# Fitting a minibinder to a methionine-rich sheet

The surface this binder covers is a stretch of beta sheet rich in methionine and alanine, bordered by an arginine, a tyrosine and lysine-bearing loops. It belongs to the copper(I)-binding protein of Thiohalomonas denitrificans. Every structure and binding effect described here is computed rather than measured, however plausible it looks.

Target sequence: MMKVLKTLMIPAFLCLSAAVQAAGNGVMVEDPWIREAPPTSKAMAGYMVLHNHGENERALVAAQSPAYDNVMLHRTIVEDGLAKMVHQMKVTIPAGGSVTFEPKGYHLMLMKPKQALKAGEKVPVTLEFANGEKMELMYEVRPGGSMGGMSGEKMDHSSMSH

Starting minibinder, 90 residues: EAAASGRYRIVLRFPPSIEEKEADIREIIRRLRREGIDIRARIVRVRVRRRRGSYALLIIEARSAEALDRLLDSPGFDQLLLEAMFEELQ

Here is the predicted structure of the unmutated complex.
Amino acid sequence: MMKVLKTLMIPAFLCLSAAVQAAGNGVMVEDPWIREAPPTSKAMAGYMVLHNHGENERALVAAQSPAYDNVMLHRTIVEDGLAKMVHQMKVTIPAGGSVTFEPKGYHLMLMKPKQALKAGEKVPVTLEFANGEKMELMYEVRPGGSMGGMSGEKMDHSSMSH
Amino acid sequence: EAAASGRYRIVLRFPPSIEEKEADIREIIRRLRREGIDIRARIVRVRVRRRRGSYALLIIEARSAEALDRLLDSPGFDQLLLEAMFEELQ
């Protein structure tokens, strides 16, 4: 009885692994999210991790969302103590590689939200790649001041007087 | 801390809209310092003869490489950069 159960589990696991590798020719998006911004803000930041499981280099060339007037790709660079954001015409993901969007790196600049967006809301964003492929994703809005929406200490406790 | 080494300056240019955002900017800076990020910041208003008059500079000085790294990684600084870039694109 017990030996038959172990035998059945082992073959099923191996078959699943092989199927996943054979299907890994595309870009996968991990942890897509948008940082909640103050109500007066005209821009919000979007983050994710792009994984290229395929054999060919891929490039993200555009993004758009009906929740915003425009979405741009930017990269933060620091030169001689000066920080600046540089518009990116594309974000290249090497074959078998990954690119992380993060404050000191790449990010989506999501411009002119059409309505206030609060933590917990889901926002549709479409990514477009140089090969014409589009990916429609739901980005989670997370609390401002959090590092990926996991901050338990909510930095702004409003104990500040004005 | 001497001004010789370990002093890092980040300058963000805001067009006239900084007046509408000054309270928010000061609150972001205050929060960053409360988190222990060793920075100083000031807003300098500059009259530019080119057109439409004035700009403002948000000048942030980090007193160490560690403070600079924490500043650049912070959500507050990221929001300041986005606000400055949005106005520049107008």
């Amino acid at each position: 009885m017990m030996k038959v159960l172990k035998t059945l589990m082992i073959p099923a696991f191996l078959c699943l692994s092989a199927a996943v590798q054979a299907a890994g020719n595309g870009v996968m998006v991990e942890d897509p999210w948008i940082r909640e911004a103050p109500p007066t803000s005209k821009a919000m930041a979007g983050y994710m991790v792009l994984h290229n499981h395929g054999e060919n280099e891929r490039a993200l060339v555009a993004a758009q969302s009906p929740a915003y007037d425009n979405v741009m790709l930017h990269r933060t660079i620091v030169e001689d103590g000066l920080a600046k954001m540089v518009h990116q015409m594309k974000v290249t993901i090497p074959a078998g590689g990954s690119v992380t969007f993060e404050p000191k790196g790449y990010h989506l600049m999501l411009m002119k939200p059409k309505q206030a967006l609060k933590a917990g809301e889901k926002v549709p964003v479409t990514l477009e790649f140089a090969n014409g492929e589009k990916m429609e994703l739901m980005y989670e809005v997370r609390p401002g001041g959090s590092m990926g929406g996991m901050s338990g200490e909510k930095m702004d406790h409003s104990s500040m007087s004005h | 801390e001497a001004a010789a080494s370990g002093r890092y300056r980040i300058v963000l240019r805001f067009p006239p809209s900084i007046e509408e955002k000054e309270a928010d900017i000061r609150e972001i800076i205050r929060r960053l310092r409360r988190e222990g990020i060793d920075i100083r910041a000031r807003i300098v208003r500059v009259r530019v003869r080119r057109r439409r008059g004035s700009y403002a500079l948000l000048i942030i000085e980090a007193r160490s490489a560690e403070a600079l790294d924490r500043l650049l990684d912070s959500p507050g600084f990221d929001q300041l950069l986005l606000e400055a870039m949005f106005e520049e694109l107008q």

The binder lays its third helix across the sheet. Its Leu81, Leu82, Met85, Phe86 and Leu89 meet target methionines, while its Asp78 pairs with target Arg35. The binder's second helix and first strand add contacts alongside.

Each step makes one or two swaps in the reference, meaning the best design so far.

## The outskirts of the interface

Step 1. What do Ala3Leu and Glu27Arg do together?

Result: Predicted affinity is higher, and both swaps enter the reference. Binder position 3 lies in a loop and position 27 in the first helix, and neither keeps a target contact before or after. Elsewhere, binder Met85 gains packing against target His74, while packing on target Val78 and Ser41 is lost. These indirect changes do not clearly explain the gain.

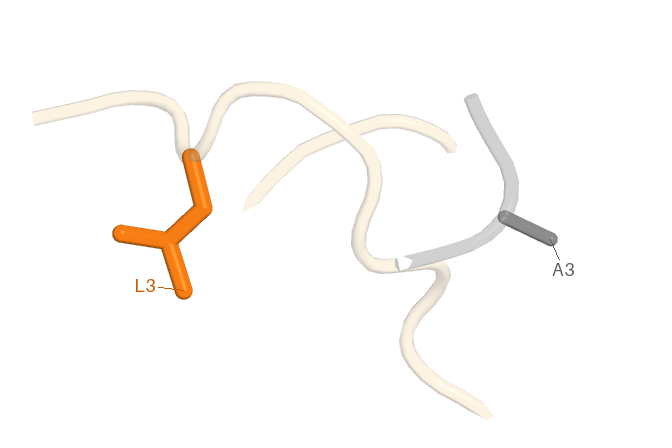
Ala3Leu, with the old side chain gray and the new one orange; target residues, blue in other close-ups, are too distant to appear. Throughout, dashed lines are the polar contacts of just the one model drawn; only those that persist from model to model count as bonds in the text.

Step 2. How does Arg70Asn, in the second helix, fare?

Result: The swap is predicted to weaken binding and is dropped. Binder Arg70 has no lasting target contact, yet the variant cannot be placed with confidence. Asparagine is a poorer helix former than arginine, so the cost may lie within the binder's fold.

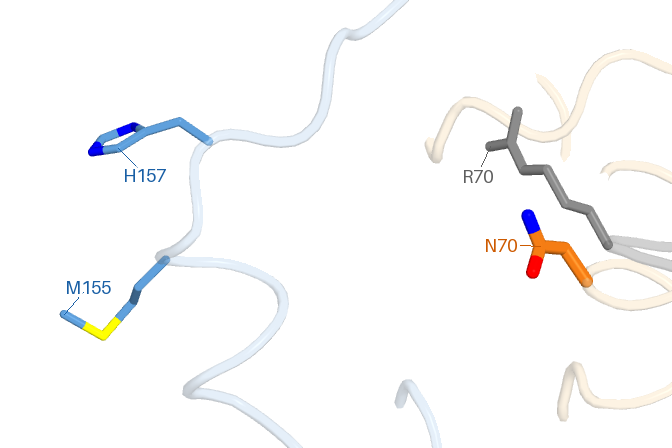
Arg70Asn, shown with target Met155 and His157.

## The helix across the sheet

Step 3. What happens when Asp78Glu lengthens an acidic side chain in the third helix?

Result: The calculation favors it, and it becomes the reference. Like aspartate, glutamate forms a salt bridge with target Arg35 and a hydrogen bond to target Tyr47. It still packs on Arg35, but now leans on Tyr47 in place of target Pro103. The extra methylene may let the same charge reach its partners more comfortably.

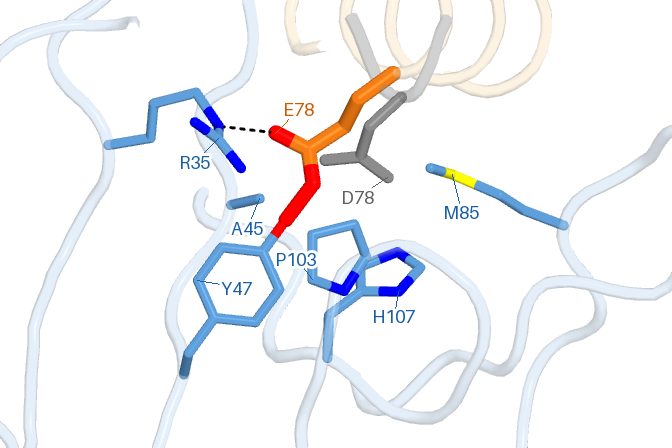
Asp78Glu among target residues including Arg35, Tyr47 and Pro103.

Step 4. What if Glu78Ile and Glu83Phe make this helix more hydrophobic?

Result: By the model, the variant is far less likely to bind, so the reference stands. No reliable pose emerges. Isoleucine cannot supply the salt bridge to target Arg35 or the hydrogen bond to target Tyr47, whereas binder Glu83 only grazes target Ser41 and Lys42. Position 78 is the likelier cause, though the pair cannot settle that.

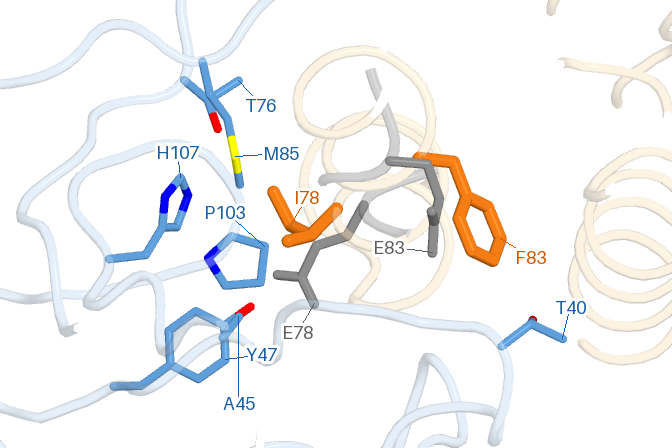
Glu78Ile and Glu83Phe, with target Thr40, Tyr47 and Pro103 among the residues drawn.

Step 5. How do Leu12Met, in the first strand, and Leu82Asp, in the third helix, affect binding?

Result: Predicted affinity is much lower, and neither is kept. Binder Leu12 only brushes target Ala83, but binder Leu82 nestles among target Ala43, Met44, Met85 and Met109. Burying a charge in such a nonpolar patch means stripping away its water with little in return, which may be why the model finds no convincing placement.

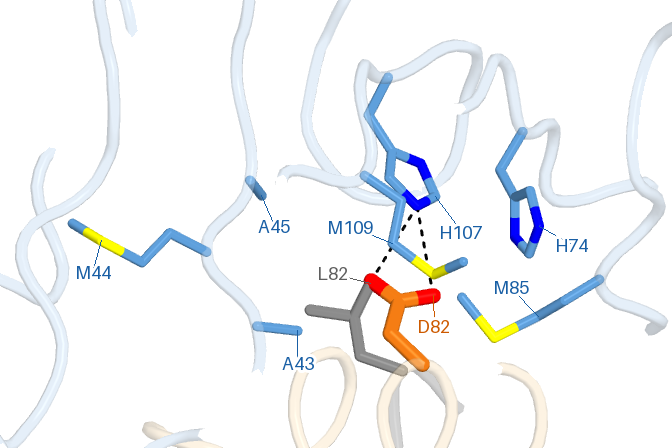
Leu82Asp beside target Ala43, Met44, Met85 and Met109.

Step 6. What does Leu81Pro do one residue earlier in the helix?

Result: It is strongly disfavored by the calculation and is discarded. Binder Leu81 rests on target Ala83, Lys84 and Met85, and with proline the pose becomes uncertain. Proline has less reach and lacks the backbone NH that a helix uses for hydrogen bonding, so it probably harms both packing and helix shape.

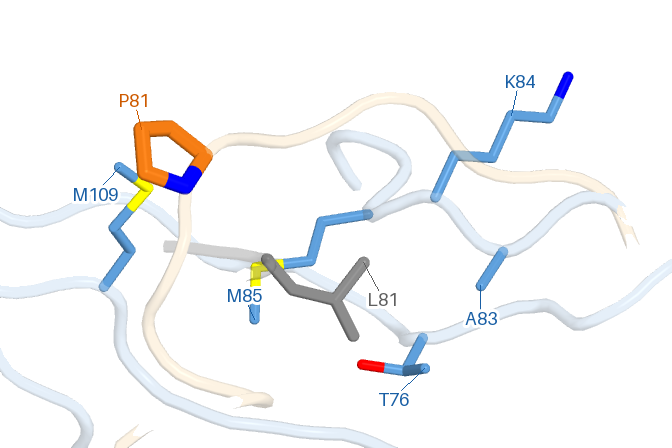
Leu81Pro overlaid on the reference pose, near target Ala83, Lys84 and Met85.

Step 7. What comes of Met85Gln, which puts a polar group on the helix's contact face?

Result: The swap is predicted to strengthen binding and joins the reference. The binder's methionine packs against target His74, Met85 and Met109. Glutamine keeps those contacts and adds a hydrogen bond to His74, while binder Gln79 picks up packing on target Pro38. A side chain of similar length with an amide tip seems well suited to a spot where methionines meet a histidine.

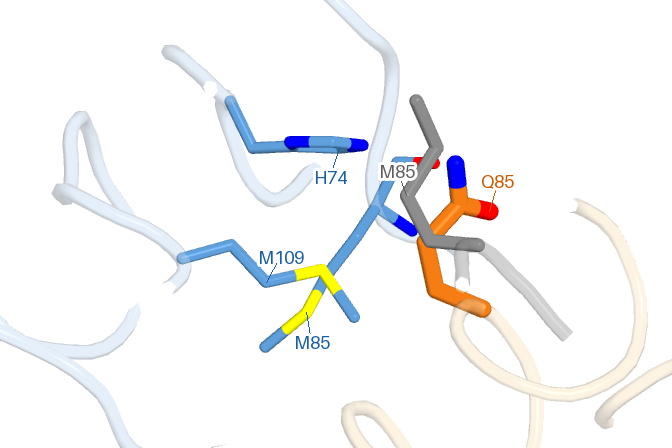
The binder's Met85Gln with target His74, Met85 and Met109.

Step 8. How does the helix respond to Glu78Tyr with Gln79Asn?

Result: Predicted affinity falls sharply, and the reference is unchanged. The tyrosine packs on target Ala45, Tyr47, Met85 and Pro103 and hydrogen-bonds to target Tyr47 and His107, but the salt bridge to target Arg35 is gone. The shorter Asn79 only skims target Pro38.

The pose also shifts. Binder Val11 loses its backbone hydrogen bonds to target Gly81 and Ala83, and binder Arg9 bonds to Gly81 instead. The new contacts apparently cannot repay what is lost.

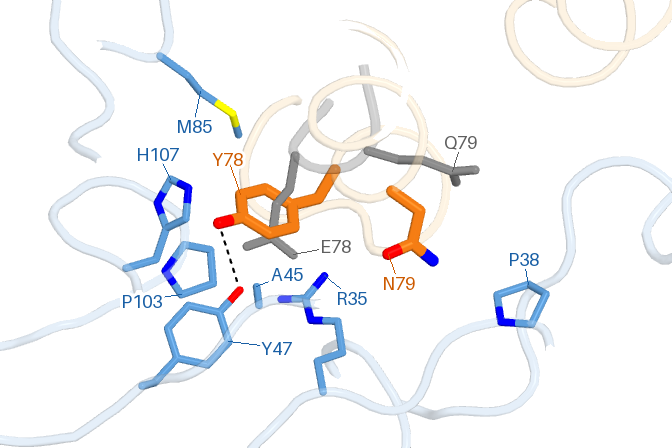
Glu78Tyr and Gln79Asn with target Arg35, Pro38, Tyr47 and His107.

Step 9. What if Glu78Val and Leu82Glu move the acid one turn along the helix?

Result: The model rates binding as much less likely and offers no dependable pose, so both swaps are set aside. Valine cannot pair with target Arg35, and the new glutamate replaces a leucine surrounded by target alanines and methionines. Net charge is unchanged, which suggests that its placement matters, though either swap could be responsible.

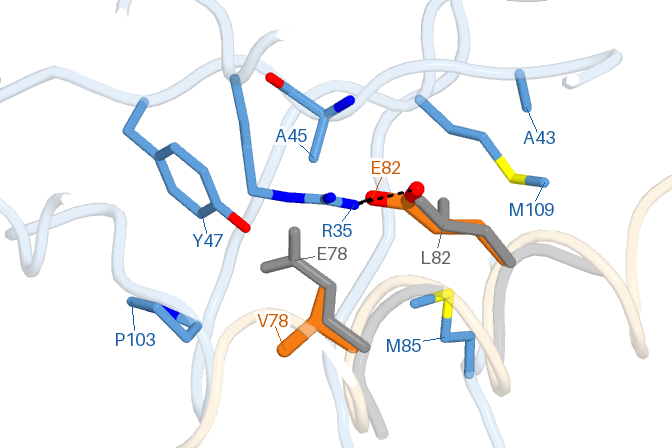
Glu78Val and Leu82Glu with target Arg35, Tyr47, Met85 and Met109.

## The paired strand and the helix beside it

Step 10. What follows from trimming the first strand with Ile10Val and Val11Ala?

Result: Predicted affinity rises, and the pair is carried forward. Binder position 10 moves its packing from target Gly81 to Ala83. Position 11 gives up contact with target Leu82 but retains its backbone hydrogen bonds to target Gly81 and Ala83. Those bonds need no particular side chain, and less bulk may help the strands settle together. Neither swap can be credited alone.

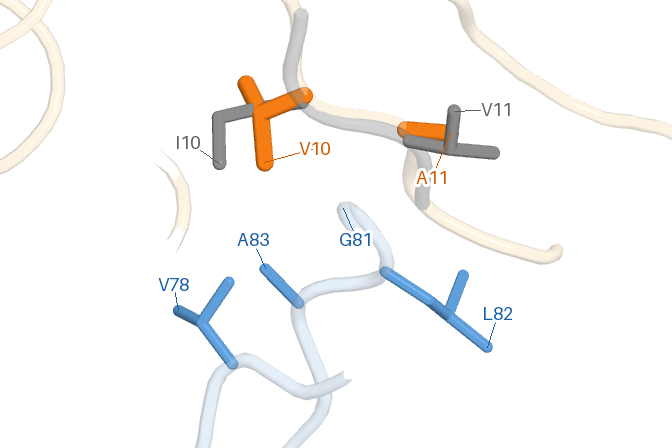
Ile10Val and Val11Ala alongside target Val78, Gly81, Leu82 and Ala83.

Step 11. Back on the third helix, what do Glu78Lys and Leu82Phe bring?

Result: Together they are predicted to weaken binding greatly and are rejected. The variant has no trustworthy pose. Lysine puts a positive charge where glutamate pairs with target Arg35, inviting repulsion. Phenylalanine is hydrophobic, but its rigid ring may not fit the space leucine fills among target Ala43, Met44, Met85 and Met109.

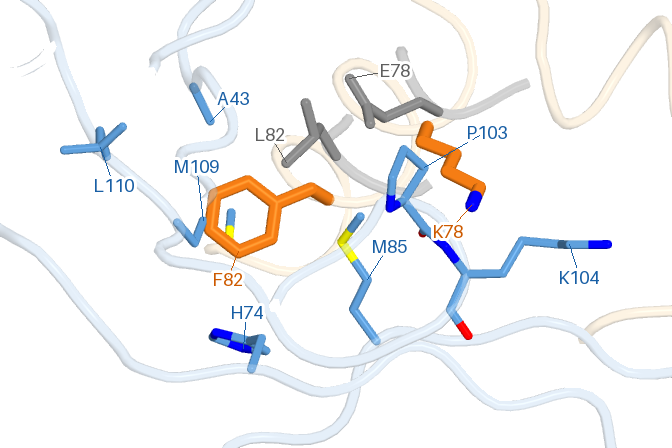
Glu78Lys and Leu82Phe overlaid on the reference pose, with target Ala43, Met85, Lys104 and Met109.

## The helix ends and the scaffold behind them

Step 12. What is the effect of Ser5Gly, in a loop, with Gly76Glu, near the start of the third helix?

Result: The calculation heavily disfavors the pair, and the reference stays. Neither position holds a steady target contact before or after. Binder Phe77 and Leu81 lose their packing on target Ala83, and Leu81 also leaves target Lys84, although other contacts appear, including a backbone hydrogen bond from binder Pro75 to target Arg35. The damage looks indirect.

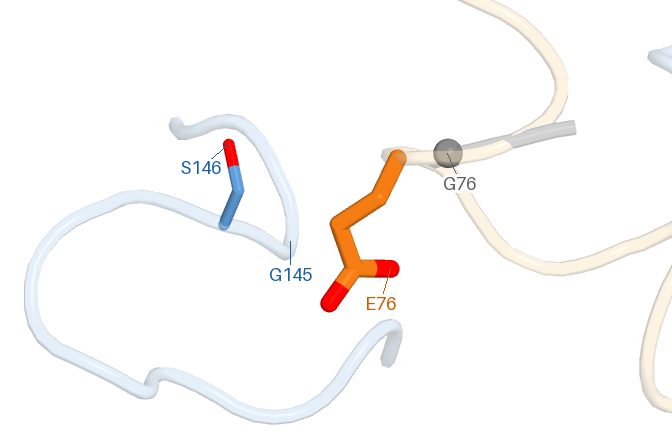
Gly76Glu near target Gly145 and Ser146.

Step 13. How do Leu12Val, in the strand, and Leu89Ile, at the helix's far end, compare with the reference?

Result: Predicted affinity is about the same, so both leucines stay. Either side chain at binder position 12 makes only glancing contact with target Leu82 and Ala83. Binder Leu89 reaches target Met72, Met109 and Met111, while isoleucine keeps only Met111. New packing elsewhere, on target Lys104 and Ala45, may offset that loss.

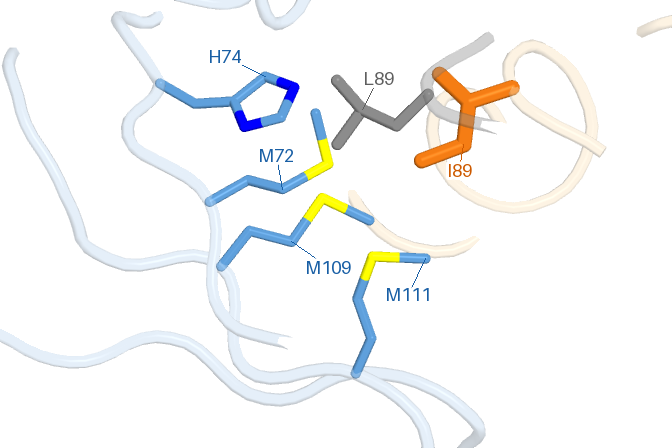
Leu89Ile with target Met72, His74, Met109 and Met111.

Step 14. What does Gly76Glu do by itself?

Result: Predicted binding is essentially unchanged, and the swap is not adopted. Where glycine has no steady contact, glutamate hydrogen-bonds to target Ser146, perhaps too close to solvent to gain much. This suggests that the large loss in step 12 comes from Ser5Gly or from the combination.

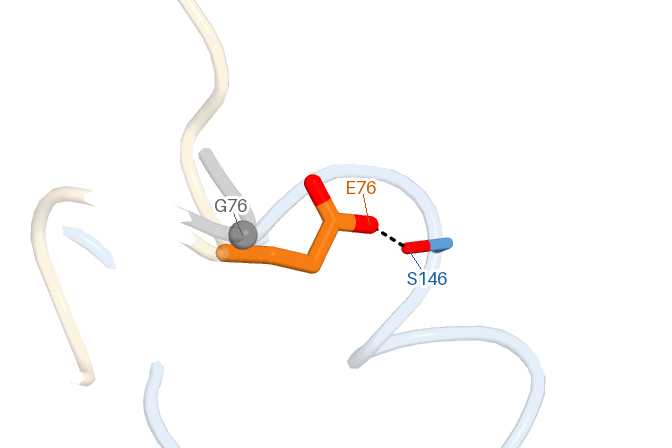
Gly76Glu beside target Ser146, with the reference binder overlaid on the new pose.

Step 15. How does Arg31Ala, in the first helix, play out?

Result: Binding is far less likely by the model, so the arginine remains. Neither side chain holds a target contact, yet binder Phe77 and Leu81 lose the same packing as in step 12. Arg31 may support the binder's fold, but the contacts do not establish a cause.

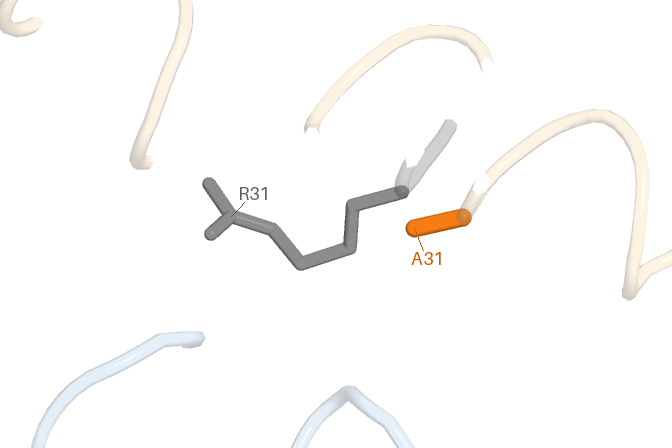
Arg31Ala, with the reference binder overlaid on the new pose and no target residue near enough to draw.

## The whole interface

The best design carries Ala3Leu, Ile10Val, Val11Ala, Glu27Arg, Asp78Glu and Met85Gln. Its predicted affinity is far higher than that of the starting design, and its interface is modelled with confidence.

Final sequence: EALASGRYRVALRFPPSIEEKEADIRRIIRRLRREGIDIRARIVRVRVRRRRGSYALLIIEARSAEALDRLLDSPGFEQLLLEAQFEELQ

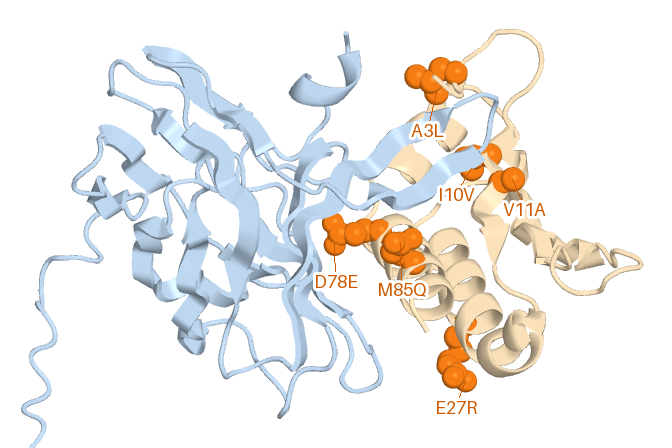
The final complex, with the target pale blue, the binder pale orange and side chains that differ from the start as orange spheres.

The predictions favor an unbroken helix with a hydrophobic face against the target's methionines and alanines. Binder Leu81 and Leu82 sit at its center, supported by Phe77, Phe86 and Leu89. Polar groups are favored where they meet specific partners: glutamate at 78 for target Arg35 and Tyr47, and glutamine at 85 for target His74. Alongside, binder Asp73 pairs with target Lys104, and smaller side chains at 10 and 11 suit a strand that bonds to the target through its backbone.

The predictions argue against proline at 81 and, on the evidence of paired swaps, against removing the acid at 78 or putting an acid or aromatic ring at 82. They also favor keeping binder Arg31 and Arg70, even though neither holds on to the target.